Engineer: How does an antibody hold a surface where charged side chains crowd around a few nonpolar ones, on strands with exposed backbone? The target is bacterial large ribosomal subunit protein bL21, and the binder is an Fv.

Target: MYAVVETGGKQYRVQEGDSLVVERLDAPADGEVALERVLLVADGETCKVGTPVVDGARVVARVEKHLRGPKVTVFTYKAKKNQHRKLGHRQELTRLRIEKIEG

Starting design: VH: QVQLQQSGPRLVRPSQTLSLTCAISGDSVTNKGSAWSWIRQSPSRGLEWLGRTYFSSRRLDDYAVSVKSRITVNPDTSRNQFTLQLNSVTPEDTALYYCARGHSDDEEDPKPIDYWGQGTLVTVSS VL: QSALTQPASVSGSPGQSITISCTGTSSDVGLLYYVSWYQQHPDKAPKVLLYEVDTRASGVSSRFSGSKSGNTASLTISGLQAEDQADYHCSSDKLFLRVVFGGGTKLTVL

Structure prediction before any mutation:
């Protein structure tokens, strides 16, 4: 059994027991969250496809930790100084444990 | 100054459990800035990270896909150590085993694996 | 099989510059964000040279530098010296999920 969920503008194929890293969610570490934008649920021979989401489906996950992604280098141009400035940016992320696919 | 001292058997028979211990000085196994790894090395596979244990809000463990079904890495807070258990070994598990320290802080950049034990050559043979 | 590919061997003469590559798969774009490089002399544990692609570890000579382009990270050793003869390993920590090592590269200094 697996599901395809959408969170943070990205899609993920998940099974129960998977660990997965997504855009930061507003929940404490060791807290439970539900991913409710479920685009597909496949259970053996059965497949429910959302239009755009599967009604009544959700994926229950537990927050393992929050983390920051890799530093992304952003160049900015300052015309009057005629130089390039290197700016660091880090994506805020959450690592989840998939506990249950409902629906 | 962090030091890692390994101990454990050098010969293990097939189907048995390989168990190794890594004693830590200069840091704590419960330090929330550190992650405690086992890595092995063989001529055919090179360096292979096996898994780690560390503390965040609670204890977390990460394992390589290739050994996930057979491996456990356990902290021992009372002795300031961590252990490797690798079940159901075969001759393909013959390797030089290292324990090592890496970084686990959620809010910091990952740091390299900066301290390594001396290595333990483990042979799996009848 | 490693997700990070390195050449099996490279060689150079004293004073030359050499480059060792570490290539991830195109389908795993995040694999090269946290690249580290390790030097390993015979019968010794690996020692970190670089991390985060291009940051030198404390005490590492400026002759060692790193870069990344696309799915390839590179270690460059300038002014090659006899003591640089060793094995070199790349690694990545895939978003704190797991660590992956390359197959290793043997550098011979002739």
């Amino acid at each position: 059994m697996y599901a395809v969920v959408e969170t943070g503008g990205k899609q993920y194929r998940v099974q129960e027991g998977d660990s997965l890293v997504v855009e930061r969610l507003d929940a404490p570490a060791d807290g439970e969250v539900a991913l409710e934008r479920v685009l597909l649920v496949a259970d053996g021979e059965t497949c429910k496809v959302g239009t755009p989401v599967v009604d009544g489906a959700r994926v229950v996950a537990r927050v393992e930790k929050h983390l920051r992604g890799p530093k992304v280098t952003v160049f900015t141009y300052k015309a009057k100084k005629n130089q390039h400035r290197k700016l660091g940016h880090r994506q805020e992320l959450t690592r989840l444990r998939i506990e249950k696919i409902e629906g | 100054q962090v030091q890692l001292q390994q101990s454990g058997p050098r010969l293990v028979r097939p189907s048995q459990t390989l168990s190794l211990t890594c004693a830590i000085s200069g840091d704590s196994v419960t330090n929330k800035g550190s992650a405690w790894s086992w890595i092995r090395q063989s001529p055919s596979r090179g360096l292979e990270w096996l898994g780690r244990t560390y503390f965040s809000s609670r204890r977390l463990d990460d394992y390589a896909v290739s050994v996930k079904s057979r491996i456990t890495v356990n902290p021992d807070t009372s002795r300031n150590q961590f252990t490797l258990q690798l079940n159901s070994v075969t001759p393909e598990d013959t390797a030089l085993y290292y324990c090592a320290r890496g970084h686990s802080d959620d809010e910091e950049d990952p740091k390299p694996i900066d301290y390594w034990g001396q290595g333990t050559l483990v042979t799996v043979s009848s | 099989q490693s997700a990070l590919t390195q050449p099996a061997s490279v060689s150079g003469s004293p004073g030359q510059s050499i480059t060792i590559s570490c290539t991830g798969t195109s389908s795993d774009v995040g694999l090269l964000y946290y690249v580290s490089w390790y030097q390993q002399h015979p019968d010794k544990a690996p020692k970190v040279l670089l991390y985060e692609v291009d940051t030198r570890a404390s005490g590492v000579s400026s002759r060692f530098s790193g870069s990344k382009s696309g799915n390839t990270a590179s270690l460059t050793i300038s002014g090659l010296q006899a003591e640089d003869q060793a094995d070199y390993h790349c690694s990545s920590d895939k978003l704190f999920l797991r660590v992956v090592f390359g197959g290793g590269t043997k550098l011979t200094v002739l």

Analyst: It has to balance charge pairing, hydrogen bonding and nonpolar burial. All structures and outcomes here are computed rather than measured. Numbering is sequential along each chain. Binder residues are marked heavy or light, and all others are the target's. The parent is the best design so far.

Engineer: Quick check on heavy R58L + light L95F: gain, loss, or wash?

Analyst: A predicted wash. Heavy Arg58 forms a salt bridge with target Asp30, whereas leucine simply rests against it. Light 95 only brushes the target with either side chain. The bridge seems dispensable here, and the parent stays.

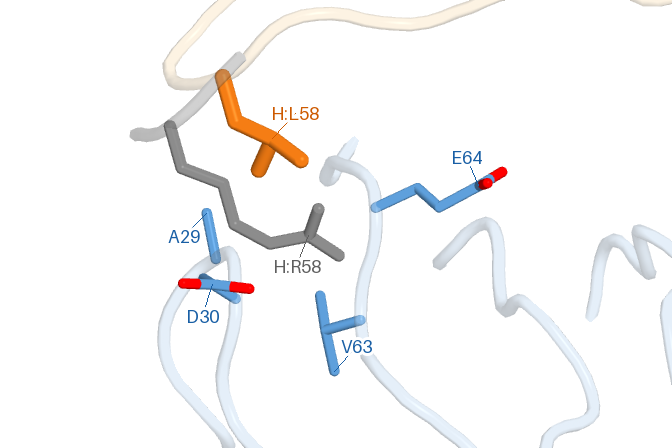
Heavy R58L near target Asp30 and Glu64, with the old side chain gray, the new one orange and target residues blue. Dashes in these pictures mark polar contacts in a single prediction; a bond that most other predictions lack is treated as absent in the text.

Engineer: True or false: light Y34W + light F96V would boost affinity.

Analyst: False; predicted affinity stays level. Light Trp34 lies against Gly69 and Pro70, giving up tyrosine's hydrogen bond to the Gly69 backbone. Light Val96 keeps phenylalanine's contact with Leu67 and its backbone hydrogen bond to Arg95, so a smaller nonpolar group may suffice.

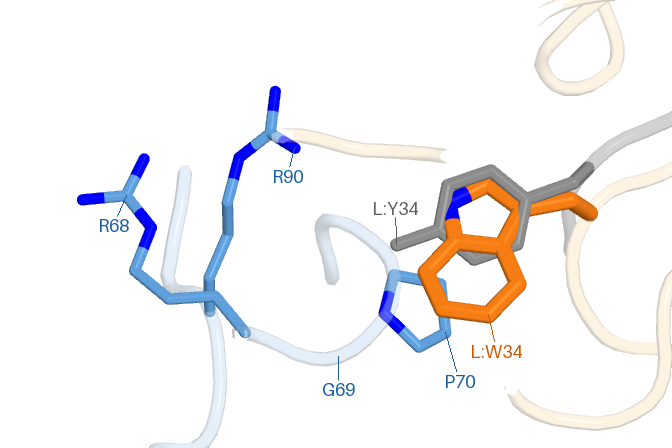
Light Y34W beside target Gly69 and Pro70.

Engineer: Assume heavy L60D + light F96W are introduced. Is binding predicted to drop?

Analyst: Yes, it is predicted to drop. In the parent, heavy Leu60 meets Glu64 and light Phe96 meets Leu67. The mutant cannot be placed reliably, so charge repulsion at the first site and crowding at the second are only guesses.

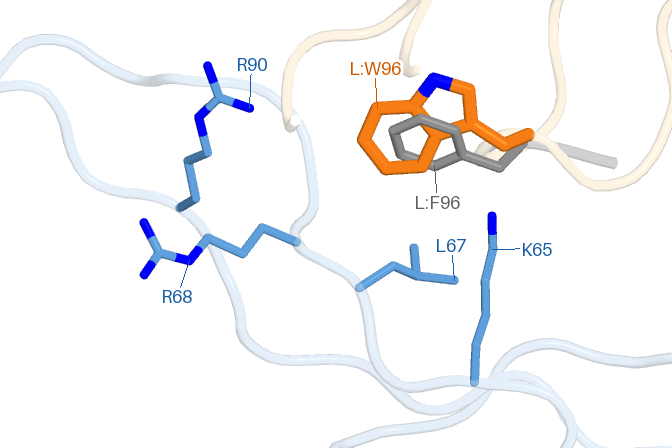
Light F96W with target Lys65, Leu67 and Arg68.

Engineer: Would heavy R58S + light F96M disrupt binding?

Analyst: No, modelled binding looks undisturbed. Heavy Ser58 lets go of Asp30, again suggesting that bridge is optional. Light Met96 still covers Leu67 but loses the backbone hydrogen bond to Arg95, while heavy Asp61 gains one. Heavy Arg52 also no longer sits near the like-charged Arg95.

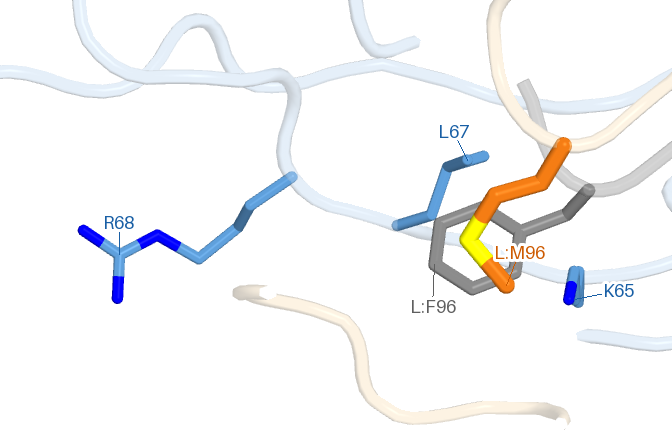
Light F96M with target Lys65, Leu67 and Arg68.

Engineer: Does heavy D106Q + light Y34W improve binding?

Analyst: No, the prediction is roughly neutral. Heavy Gln106 stays against Lys65 without aspartate's salt bridge, and light Trp34 again trades its hydrogen bond for contact with Gly69. Neither polar link appears essential, though the effects could offset each other.

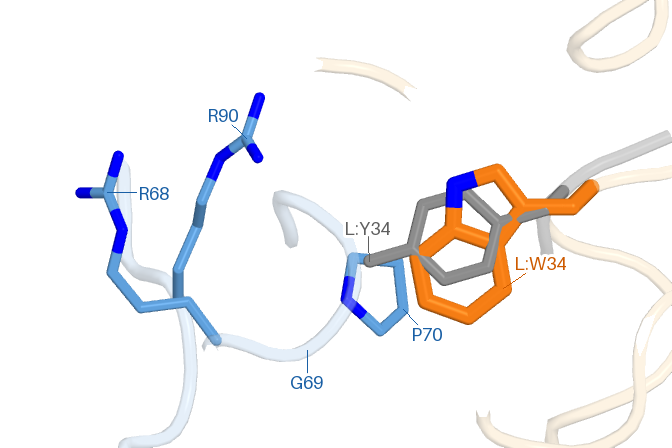
Light Y34W among target Arg68, Gly69 and Pro70.

Engineer: After heavy L60I + heavy E107P, does binding go down?

Analyst: No, predicted binding goes up instead, and this mutant becomes the parent. Heavy Ile60 reaches Lys65 as well as Glu64. Heavy Pro107 loses glutamate's backbone hydrogen bond to Arg68, but its neighbours gain salt bridges: heavy Asp106 with Arg68, and heavy Glu108 with Arg24. Proline restricts the backbone and may set CDR-H3 in a useful shape, though either substitution could be responsible.

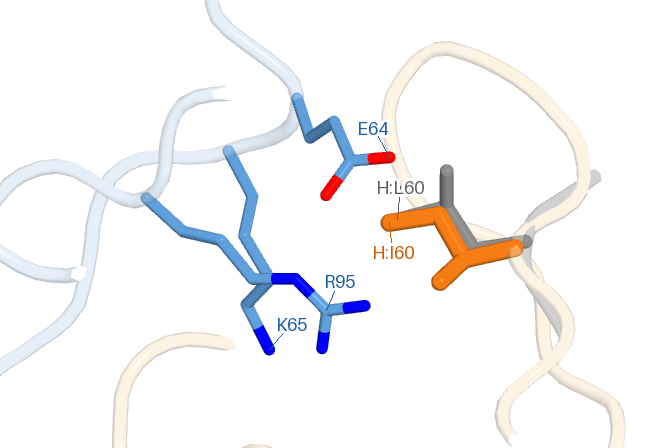
Heavy L60I with target Glu64, Lys65 and Arg95.

Engineer: Heavy Y54W + heavy S57A + heavy D109T: gain, loss, or wash?

Analyst: A predicted gain, and all three carry forward. In CDR-H2, heavy Trp54 keeps tyrosine's contact with Lys65 but drops its hydrogen bond to Arg95, while heavy 57 remains peripheral. Heavy Thr109 leans on Arg90, where aspartate bridged to Arg68 and Arg90. Heavy Ser56 gains a hydrogen bond to the Glu64 backbone, although the Arg24 bridge and heavy Ile60's contact with Lys65 disappear. A broad ring may suit lysine's hydrocarbon stem, but the contributions cannot be separated.

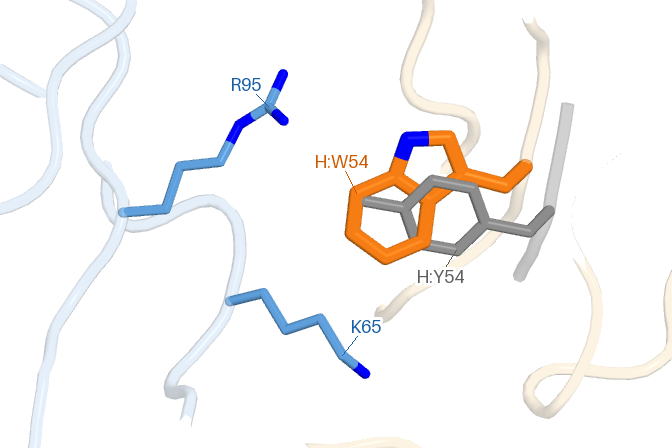
Heavy Y54W beside target Lys65 and Arg95.

Engineer: True or false: heavy I60D + light F96M would raise affinity.

Analyst: False; computed affinity goes down. Heavy Asp60 gains a salt bridge to Lys65, but puts negative charge beside Glu64, where isoleucine rested. Light Met96 preserves both of phenylalanine's contacts and was tolerated earlier, so the aspartate is the likelier cause.

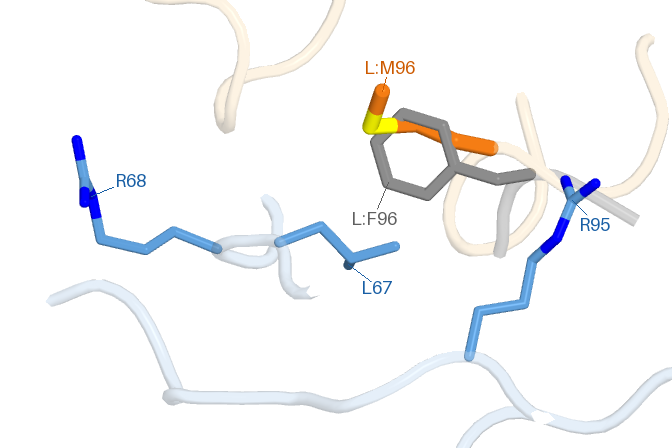
Light F96M with target Leu67, Arg68 and Arg95.

Engineer: Suppose heavy P107R + heavy E108F go in. Is binding predicted to fall?

Analyst: Yes, it is predicted to fall. Heavy Arg107 only grazes Lys65, as proline did. Heavy Phe108 retains glutamate's contacts with His66, Leu67 and the Arg68 backbone, and new contacts even appear, so these do not explain the loss. Perhaps a looser, more positive loop suits this basic stretch poorly.

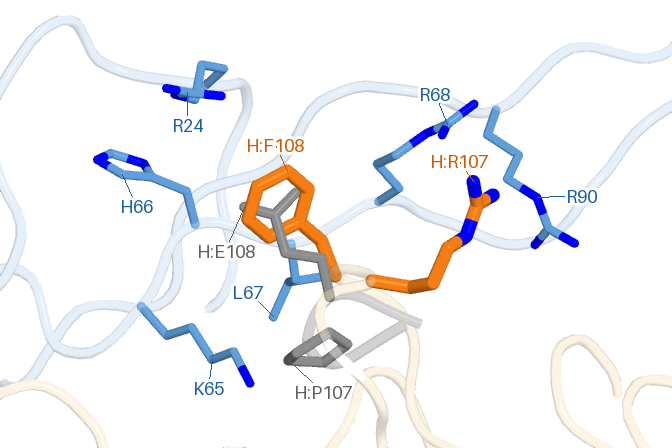
Heavy P107R + heavy E108F along target Lys65, His66, Leu67 and Arg68.

Engineer: Would heavy T109D + light Y33E + light F96G disrupt binding?

Analyst: Yes, predicted binding suffers. Heavy Asp109 regains its Arg90 salt bridge, and light Glu33 touches Pro70 as tyrosine did. Light Gly96 keeps the backbone bond to Arg95 but has no side chain to cover Leu67. That lost burial is a plausible cause, though all three substitutions may contribute.

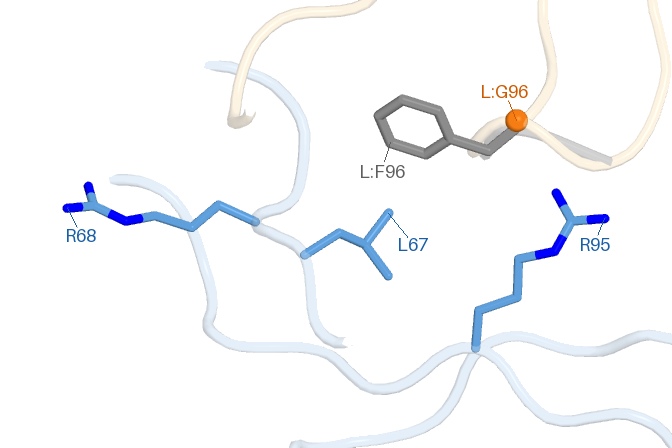
Light F96G near target Leu67 and Arg95.

Engineer: Does heavy T109R + light F96N improve binding?

Analyst: No, it makes predicted binding worse. Heavy Arg109 loses threonine's contact with Arg90, as might be expected between like charges. Light Asn96 holds the backbone bond to Arg95 but loses Leu67, whose hydrocarbon is a poor partner for an amide. Either loss could matter.

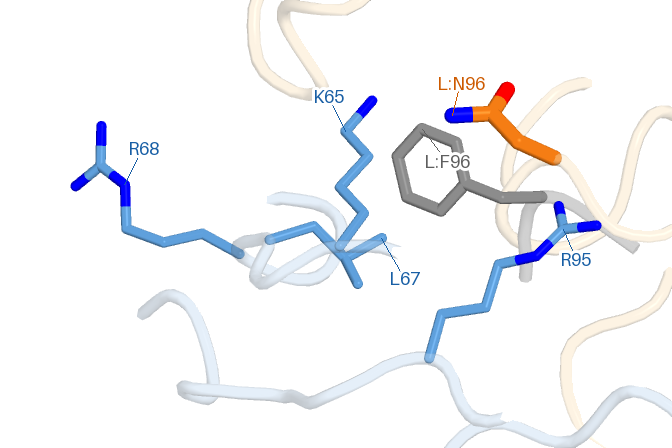
Light F96N with target Lys65, Leu67 and Arg95.

Engineer: With heavy I60H + heavy P107D, is binding going down?

Analyst: Yes, predicted binding goes down sharply. The parent's heavy Ile60 sits against Glu64, and heavy Pro107 skims Lys65. No trustworthy arrangement emerges for the mutant, so there are no new contacts to explain it. Both substitutions do replace nonpolar residues that arrived together in an earlier gain.

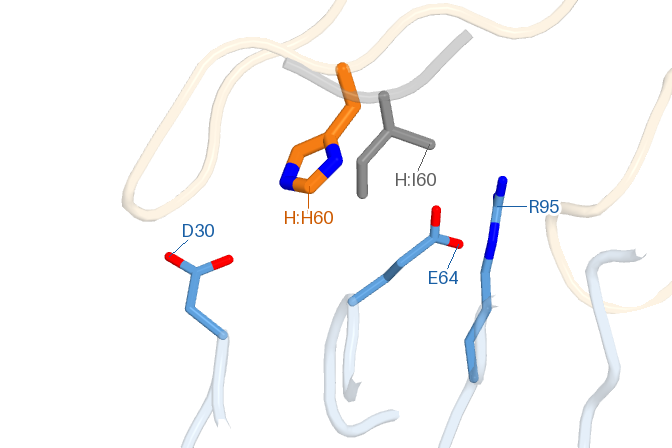
Heavy I60H with target Asp30, Glu64 and Arg95.

Engineer: A quick check on heavy S56N + light L97N: gain, loss, or wash?

Analyst: A predicted loss. Light Leu97, in CDR-L3, nestles among Ser19, Leu20, Val21 and Arg95, a patch that asparagine hardly reaches. Heavy Asn56 keeps serine's bond to the Glu64 backbone but loses contact with Lys65. Uncovering the leucine's patch looks the larger cost, although that is an inference.

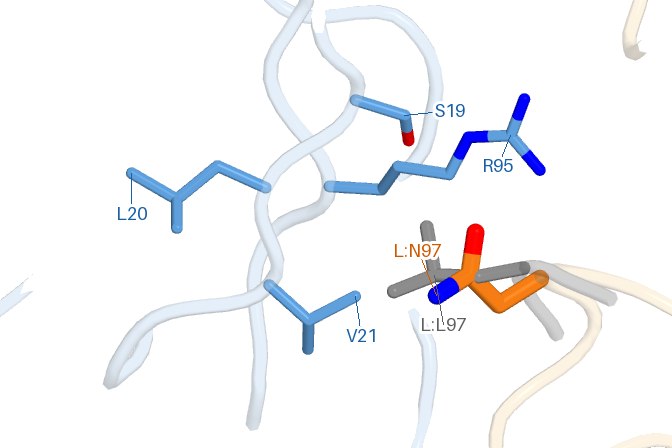
Light L97N by target Ser19, Leu20, Val21 and Arg95.

Engineer: True or false: heavy K111F + light Y34F would boost affinity.

Analyst: True, predicted affinity goes up, and both join the parent. Light Tyr34 by now touches only Pro70, without its original hydrogen bond, whereas phenylalanine covers Gly69 too. Heavy 111 has no lasting target contact either way, so any effect there is presumably indirect. Elsewhere, heavy Ala57 settles against Ala29 and light Leu95 against Leu93. Neither substitution can be credited alone.

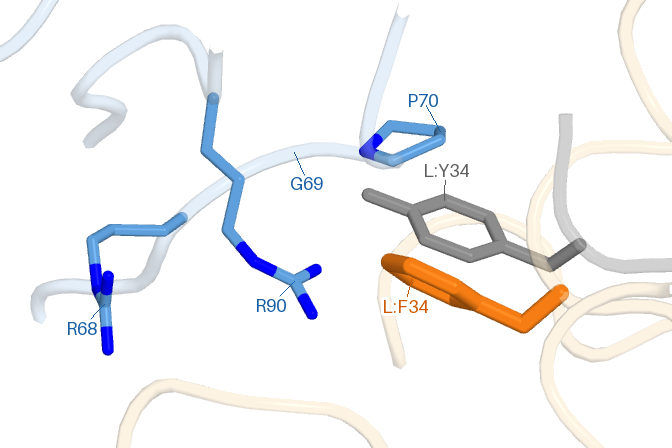
Light Y34F beside target Gly69 and Pro70.

Engineer: Assume heavy T109D + light F34D + light F96G are made. Is binding expected to drop?

Analyst: Yes, it is expected to drop. Light Asp34 keeps Pro70 but loses Gly69, and light Gly96 again leaves Leu67. Heavy Asp109 replaces simple contact with Arg90 by salt bridges to Arg68 and Arg90, which apparently cannot make up for the lost packing.

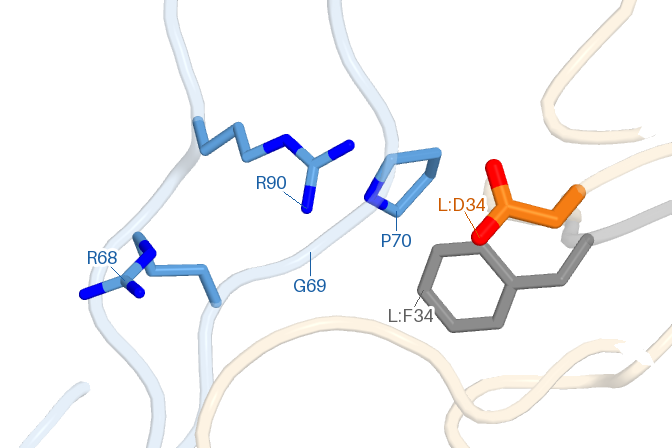
Light F34D with target Arg68, Gly69, Pro70 and Arg90.

Engineer: Would heavy E108D + light F34Y disrupt binding?

Analyst: No, computed binding looks undisturbed, and the parent stays. The shorter heavy Asp108 loses His66 and Leu67 but still pairs with Arg68 and bonds to its backbone. Light Tyr34 gives up Gly69. Other contacts shift both ways: heavy Ser56 loses its hold, while heavy Lys68 gains a bridge to target Asp18. This result cautions against attributing the earlier gain to hydroxyl removal alone.

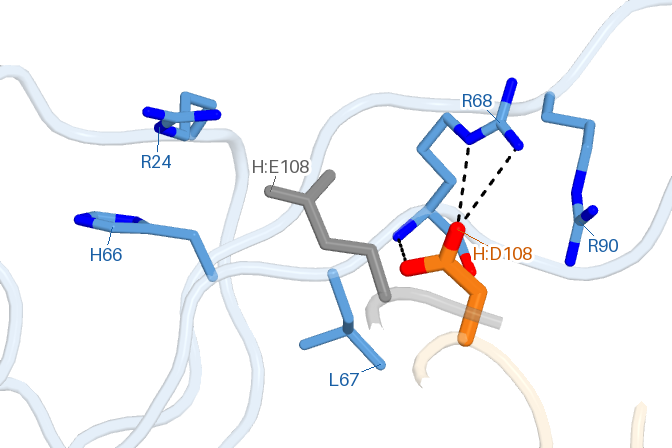
Heavy E108D along target His66, Leu67 and Arg68.

Engineer: Does heavy R58S + heavy I60F + light Y33Q improve binding?

Analyst: No, modelled binding gets worse. Heavy Ser58 loses the Asp30 bridge, which was tolerated before. Heavy Phe60 touches Lys65 in addition to Glu64, light Gln33 retains little of tyrosine's contact with Pro70, and light Leu95 leaves Leu93. Weaker light-chain packing or excess bulk at heavy 60 could be responsible.

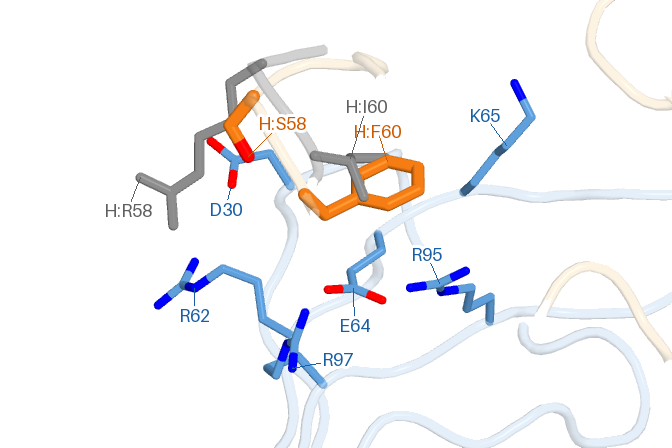
Heavy R58S + heavy I60F near target Asp30, Arg62, Glu64 and Lys65.

Engineer: Which design is best overall?

Analyst: The one carrying heavy Y54W + S57A + L60I + E107P + D109T + K111F, with light Y34F. Its predicted binding is far better than the starting design's, with moderate confidence in the modelled interface.

Final design: VH: QVQLQQSGPRLVRPSQTLSLTCAISGDSVTNKGSAWSWIRQSPSRGLEWLGRTWFSARRIDDYAVSVKSRITVNPDTSRNQFTLQLNSVTPEDTALYYCARGHSDDPETPFPIDYWGQGTLVTVSS VL: QSALTQPASVSGSPGQSITISCTGTSSDVGLLYFVSWYQQHPDKAPKVLLYEVDTRASGVSSRFSGSKSGNTASLTISGLQAEDQADYHCSSDKLFLRVVFGGGTKLTVL

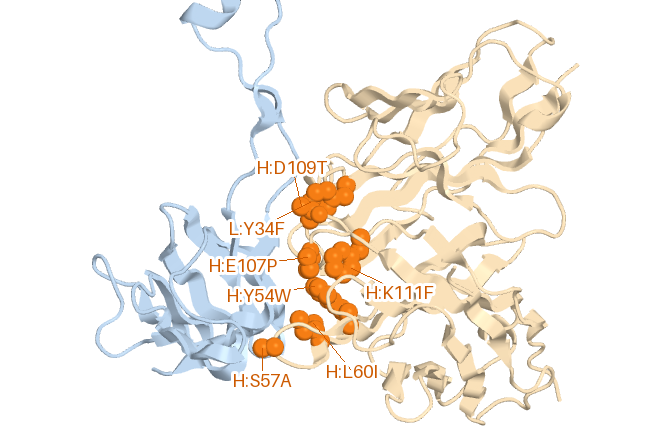
The whole final complex, with the target pale blue, the binder pale orange and side chains that differ from the start as orange spheres.

Engineer: What does this target want from a binder?

Analyst: The predictions favor nonpolar packing supported by backbone hydrogen bonds, though every substitution comes in a group, so individual preferences are inferred. On the light chain, they favor leucine at 97 against Leu20 and Val21, a hydrophobe such as phenylalanine, methionine or valine at 96 over Leu67, and aromatic rings at 33 and 34 around Pro70.

On the heavy chain, they favor an aromatic at 54 along Lys65, an aliphatic residue at 60 beside Glu64, proline at 107 and threonine at 109 against Arg90. Acids at heavy 106 and 108 pair with Arg68 in the best design, while the salt bridge from heavy 58 appears optional.

They disfavor mutants with aspartate, histidine or phenylalanine at heavy 60, a charged replacement for heavy Pro107, glycine, asparagine or tryptophan at light 96, or asparagine at light 97. Despite all the charge on this target, an added salt bridge is not predicted to rescue a design that gives up its nonpolar contacts.